# Nanobody substitutions against a bacterial SCP2 domain-containing protein

Target, an SCP2 domain-containing protein: MKFSFLLYALKIKIQKAAKKSAEFKEHLKEKNFTLVIKTADGKRGRFFTFLNGDVISKKGDDTNANVSLIWKDADSAFKIMASGNNEETMKALQNGILKLEGDAQLALWFTGTIKMMMKA

Starting nanobody binder, numbered sequentially: EVQLQASGGGLVQAGGSLRLSCAASRSISGFVALGWYRQAPGKQRELVASIYINGKINYPDSVKGRFAISRDNAENTVYLQMNSLKPEDTAVYYCNTQVVFGPDFWGQGTQVTVSS

A model of the two together, with the target as the first chain:
Amino acid sequence: MKFSFLLYALKIKIQKAAKKSAEFKEHLKEKNFTLVIKTADGKRGRFFTFLNGDVISKKGDDTNANVSLIWKDADSAFKIMASGNNEETMKALQNGILKLEGDAQLALWFTGTIKMMMKA
Amino acid sequence: EVQLQASGGGLVQAGGSLRLSCAASRSISGFVALGWYRQAPGKQRELVASIYINGKINYPDSVKGRFAISRDNAENTVYLQMNSLKPEDTAVYYCNTQVVFGPDFWGQGTQVTVSS
Repeated sequence: MKFSFLLYALKIKIQKAAKKSAEFKEHLKEKNFTLVIKTADGKRGRFFTFLNGDVISKKGDDTNANVSLIWKDADSAFKIMASGNNEETMKALQNGILKLEGDAQLALWFTGTIKMMMKA
Repeated sequence: EVQLQASGGGLVQAGGSLRLSCAASRSISGFVALGWYRQAPGKQRELVASIYINGKINYPDSVKGRFAISRDNAENTVYLQMNSLKPEDTAVYYCNTQVVFGPDFWGQGTQVTVSS
């Protein structure tokens, strides 16, 4: 369950950063939405709901999500996300291993938030 | 990495038009967003056009109706058609690409100068 643990760790890191940094907490207030990261077969995933600076996250899908990042399978998702290799993510979008559905601007905000968190 | 080369800037009279091009060193089909930004002296860089992987296009009110972004995936090129140019459009224009879980890539700028 490497993919599922990666997503859980991401939840913990975001929540921890929000407690440690008032600046990061204030950044989280910029958007109110739900993003899901899941596998195409629907068996694995985690949603992240941002609301007024709080982040709520549970495993599973949210069919009302504003944006979905859909990986072909959990092994590909883990390999690429864990690698930190940005070119591999771009290639995954080009070849359909990763699909983005919904609001692309919110997906970019989420990714930018992760980058901000990792540098803090 | 991705190299972006912006071109097509120059001097133009108010009311005129320019077409900017941004050539990428590789395929642009995997970028979540392709965009044009501008920066005037003493000002912060601002968005002037973006096109997203889902086809959605966004313009700020200051250029809406006058500027049009487009892309040619076969040529790996993003365009900005600028019509009805005003002196306040004078700036260095930059192209940008964005991915999820990856760095933004920025091109070298091209100067646009609109005389009154």

Every structure and binding outcome here comes from computation rather than measurement.

## CDR2 and its neighbouring loops

Problem: Does Y52W in the binder hurt or help predicted binding?

Solution: Y52W hurts predicted binding. Binder Y52 lies against target A104, Q105 and L108, whereas the variant cannot be placed reliably. Tryptophan may be too bulky for this helical surface.

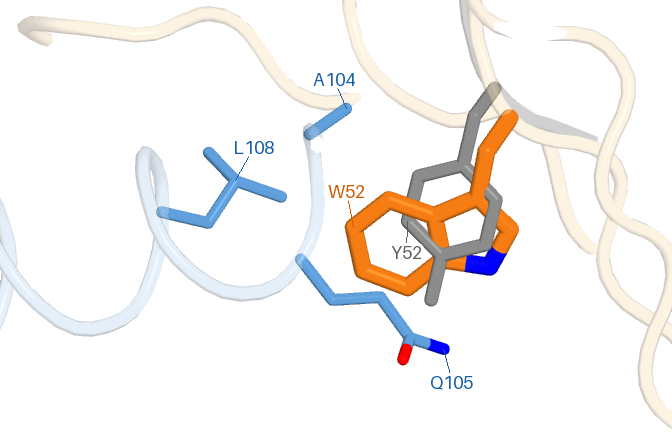
Y52W, with the old side chain gray, the new one orange, and target A104, Q105 and L108 blue. Each close-up shows one of several predicted models, with close polar atoms joined by dashes; the description keeps to bonds found in a majority of the models.

Problem: Does S27Q/S29D/F101M retain less affinity than the working design, still the starting sequence?

Solution: Yes, it is predicted to retain less. Binder S27 and S29 only graze target Q94, while binder F101 nestles among target L69, M81, T89 and T111. The variant has no dependable pose, so contacts cannot say which substitution is responsible.

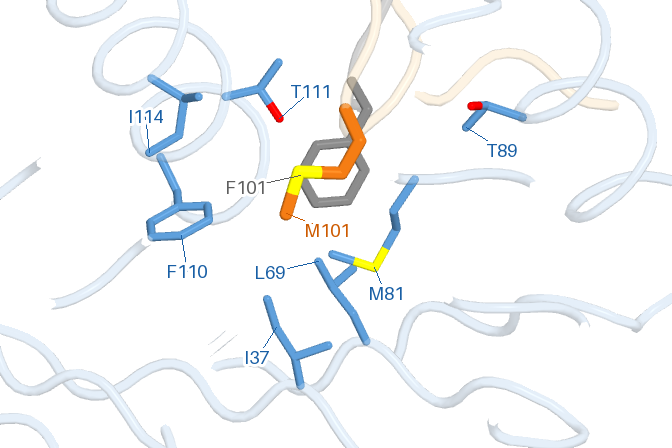
F101M among target residues including L69, M81, T89 and T111.

Problem: Does N54D reduce the binder's affinity?

Solution: No, N54D raises predicted affinity and joins the working design. Binder N54 hydrogen-bonds to the backbone of target G102; D54 instead bonds to the backbone of target A104 and rests against that residue. A carboxylate may suit the start of this helix well enough to offset the like charge of target D103 nearby. The backbone of binder E1 also gains a hydrogen bond to target E87.

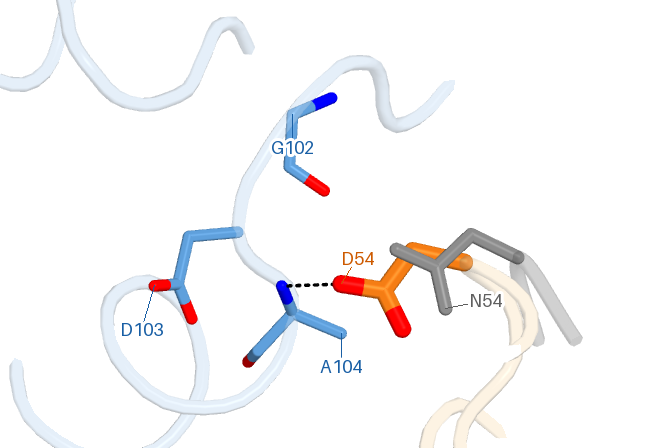
N54D beside target G102, D103 and A104.

Problem: Does V32I/D54N/N58E help or hurt binding?

Solution: It hurts predicted binding badly. In the working design, V32 contacts target L100 and L108, and N58 hydrogen-bonds to target Q105. The variant's placement is uncertain. Undoing the favorable aspartate at binder position 54 probably contributes, though the effects are not separated.

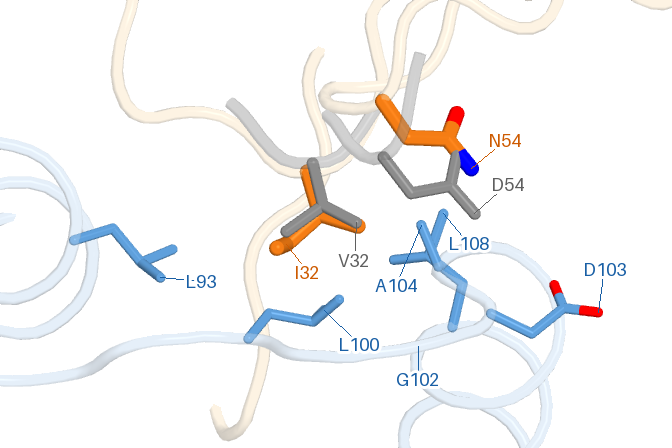
V32I and D54N with target L100, G102, D103, A104 and L108.

## CDR3 and accompanying positions

Problem: Does F101Y/G102N hold less affinity than the working design?

Solution: Yes, its computed affinity is lower. Binder F101 sits against target L69, W71, M81 and T111, but Y101 only brushes T111. The backbone hydrogen bond from binder G102 to target K115 fades to a light touch, and binder V100 and P103 lose their packing on target A107 and N86. A hydroxyl in a greasy site, or the loss of glycine's flexibility, could displace the loop.

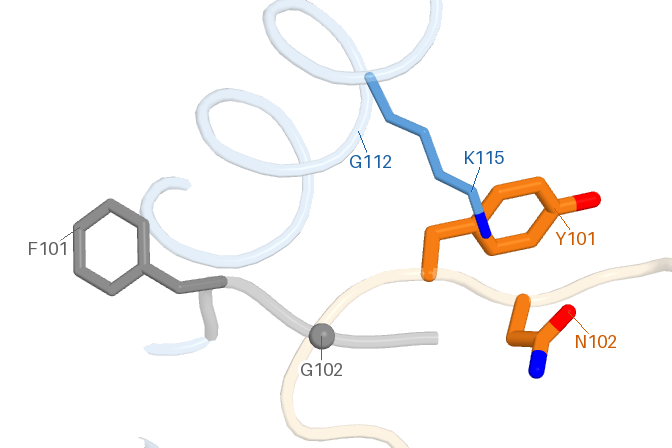
F101Y/G102N near target G112 and K115, with the old binder overlaid on the new pose.

Problem: Does R26N/Y52Q/Q98L reduce affinity?

Solution: Yes, predicted affinity falls sharply. Binder R26 forms a salt bridge with target E87, and binder Y52 and Q98 both lean on target L108. No trustworthy pose emerges for the variant. Removing a charge and an aromatic ring together plausibly weakens separate parts of the interface.

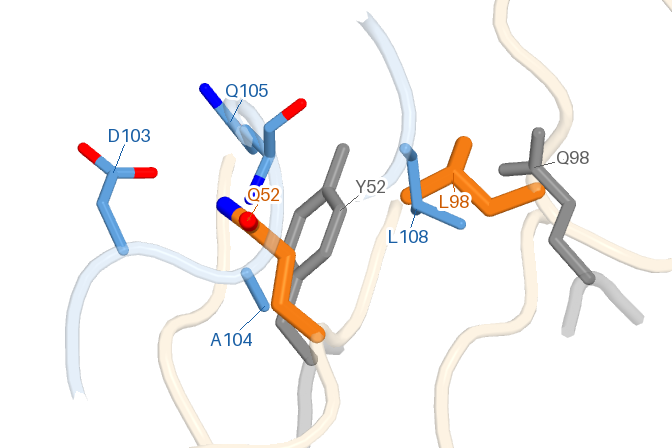
Y52Q and Q98L near target A104, Q105 and L108, with the variant overlaid on the earlier pose.

Problem: Is Q98F/V100Q a help or a hindrance to binding?

Solution: It is a large hindrance in the prediction. Binder Q98 meets target L108, and binder V100 meets target A107 and T111; the new contacts cannot be assigned reliably. Polar glutamine may suit valine's site poorly, or phenylalanine may crowd the helix.

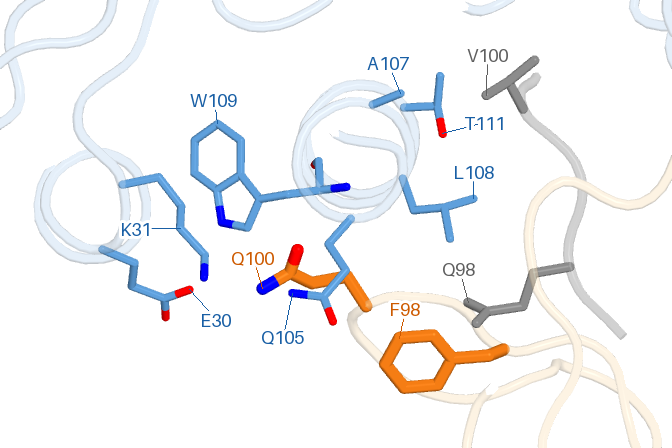
Q98F/V100Q near target A107, L108 and T111, with the variant overlaid on the earlier pose.

Problem: Does I28L/L34V/F101V retain less affinity than the working design?

Solution: No, it is predicted to hold far more, and all three substitutions carry forward. Binder V101 lies against target G84, N86 and T89, away from the L69, W71 and M81 site that F101 occupies. Binder positions 28 and 34 make no consistent target contact before or after.

Elsewhere in the binder, R26 gains a hydrogen bond to target Q94, S27 settles against that same residue, and I53 reaches target L93. Binder V100 gives up its packing on target A107 and T111, and binder G102 its bond to target K115. The smaller valine may let the nanobody reseat, but the other substitutions could also reshape the loops.

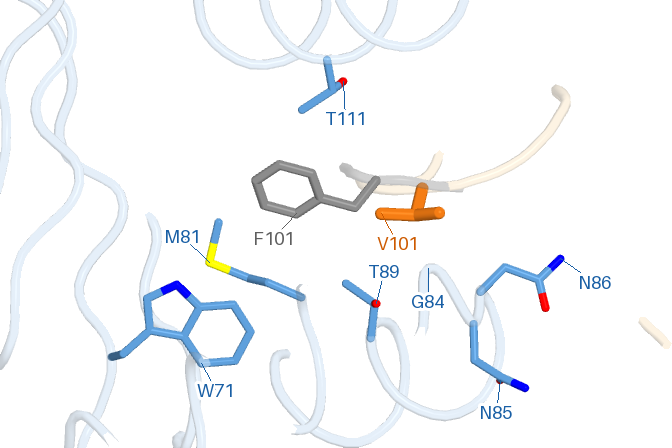
F101V with target W71, M81, G84, N86 and T89.

Problem: Does R26Y/V101Q/G102T lower affinity?

Solution: Yes, it greatly lowers modelled affinity. Binder Y26 keeps arginine's contact with target M90 but lacks its bonds to E87 and Q94. Binder Q101 leaves valine's patch and merely skims target L108, T111 and G112. Binder T102 loses glycine's faint contacts, and binder I53 comes off target L93. A dislodged CDR3 is a plausible cause, though no substitution is tested alone.

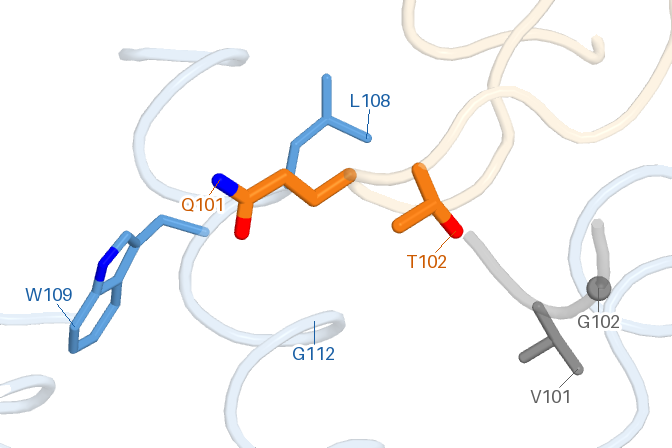
V101Q and G102T near target L108, W109 and G112, with the old binder overlaid on the new pose.

## Around target L93, Q94 and Q105

Problem: Does I53N hurt or help binding?

Solution: I53N severely hurts predicted binding. Binder I53 presses against target L93 and L100, which N53 hardly reaches. Leucine side chains offer an amide no hydrogen-bond partner, so lost hydrophobic packing is the likely cost.

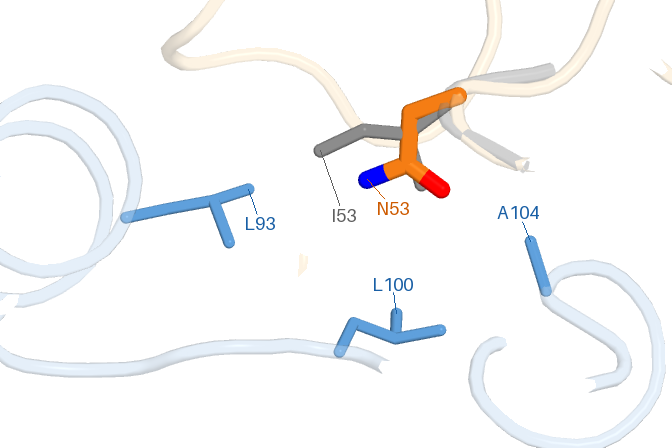
I53N beside target L93, L100 and A104.

Problem: Does N58E alone retain less affinity than the working design?

Solution: No, its predicted affinity is about the same, and the working design keeps N58. Binder E58 turns a glancing contact with target Q105 into a hydrogen bond. That bond may only repay the cost of taking water away from the carboxylate.

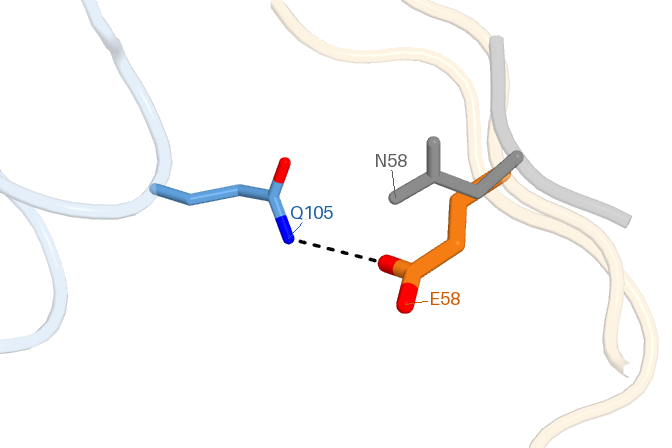
N58E beside target Q105.

Problem: Does S27M/Y52I reduce affinity?

Solution: Yes, computed affinity drops steeply. Binder S27 rests on target Q94 and binder Y52 covers target A104, Q105 and L108, but the variant finds no convincing pose. Branched isoleucine may be a poor replacement for a flat ring, although methionine could share the blame.

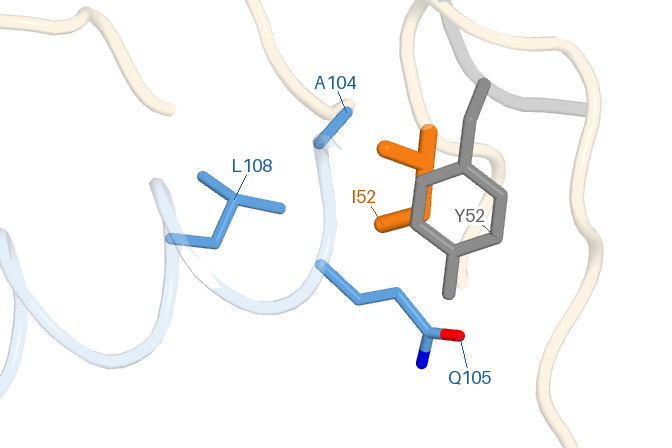
Y52I with target A104, Q105 and L108.

Problem: Does S29I help or hurt binding?

Solution: S29I greatly hurts predicted binding. Binder S29 fits against target Q94, whereas I29 only grazes target L93. A new contact between binder V32 and target A104 does not compensate. This spot seems to suit a small polar side chain.

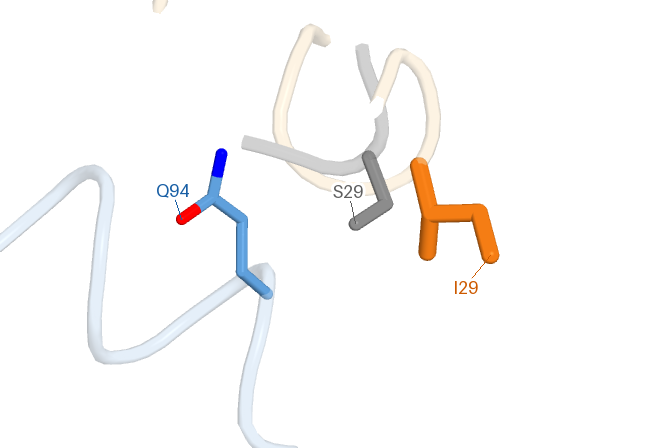
S29I beside target Q94.

Problem: Does Y52D keep less affinity than the working design?

Solution: Yes, it is expected to keep far less. Binder D52 still touches target A104 and hydrogen-bonds to Q105, but loses tyrosine's packing on L108. Binder V2, R26 and I53 also lose contacts with target M90, Q94 and L100, respectively. The ring probably helps seat the whole nanobody.

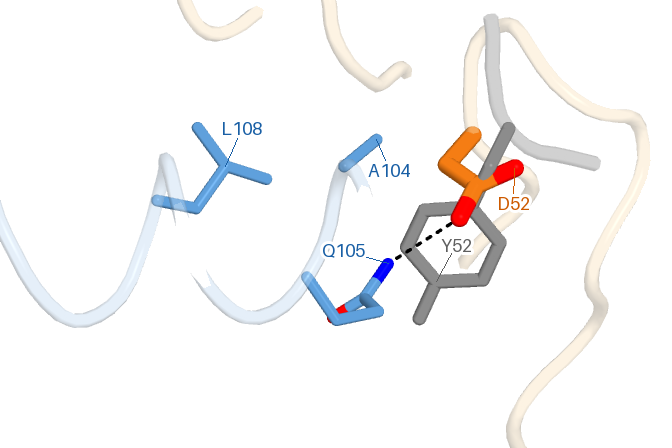
Y52D with target A104, Q105 and L108.

## CDR3 together with CDR2 or CDR1

Problem: Does D54M/N58I/V101S reduce affinity?

Solution: Yes, it reduces predicted affinity by a wide margin. Binder D54 bonds to the backbone of target A104, binder N58 brushes target Q105, and binder V101 contacts target G84, N86 and T89. The variant's pose is unresolved. Methionine cannot reproduce aspartate's hydrogen bonding and serine offers less packing surface than valine, so either could matter.

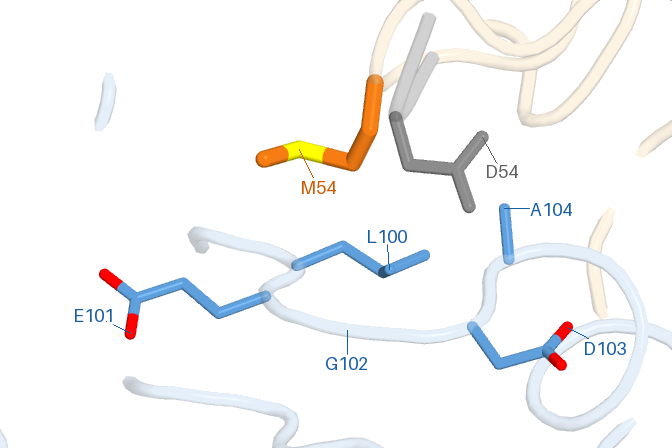
D54M near target G102, D103 and A104, with the variant overlaid on the earlier pose.

Problem: Does R26Y/V100L hurt or help binding?

Solution: It helps predicted binding, and both substitutions are kept. Binder L100 preserves valine's contact with target T89 and its backbone hydrogen bond to T111, while adding packing against L69, A107 and T111. Binder Y26 gives up the salt bridge to target E87, keeps the M90 contact and Q94 hydrogen bond, and bonds to the backbone of K91.

Leucine's longer reach may fill hydrophobic space, but neither substitution can be credited alone. The result also suggests that the CDR3 changes were the trouble in R26Y/V101Q/G102T.

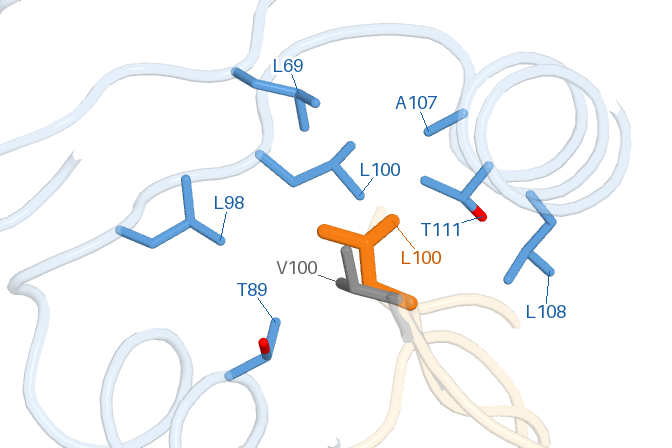
V100L among target residues including L69, T89, A107 and T111.

## The whole interface

The best design overall carries R26Y/I28L/L34V/N54D/V100L/F101V. Its interface is modelled with confidence, and it is predicted to bind far better than the starting nanobody.

Final sequence: EVQLQASGGGLVQAGGSLRLSCAASYSLSGFVAVGWYRQAPGKQRELVASIYIDGKINYPDSVKGRFAISRDNAENTVYLQMNSLKPEDTAVYYCNTQVLVGPDFWGQGTQVTVSS

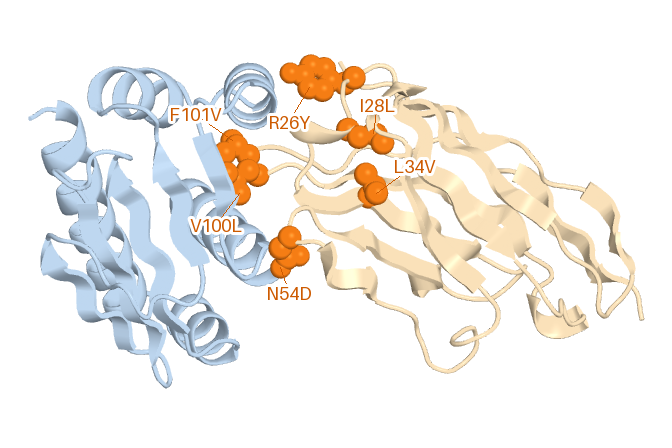
The final complex, with the target pale blue, the binder pale orange, and side chains that differ from the start as orange spheres.

The predictions favor hydrophobic cover over the target's helices and adjoining strands. Binder V2, Y26, F31, V99 and F105 gather around target M90, binder I53 covers target L93 and L100, and binder V32, Y52 and Q98 meet target L108. In CDR3, the favored arrangement pairs leucine at 100, reaching target L69, with compact valine at 101.

They also favor well-placed polar groups on the binder: aspartate at 54 for the backbone of target A104, a small serine at 29, and a side chain at 26 that hydrogen-bonds to target Q94. The salt bridge from position 26 appears dispensable.

The predictions argue against making binder position 53 polar, putting a bulky hydrophobe at 29, or replacing Y52. Variants with polar side chains at 100 or 101 also fare poorly, though always alongside other substitutions.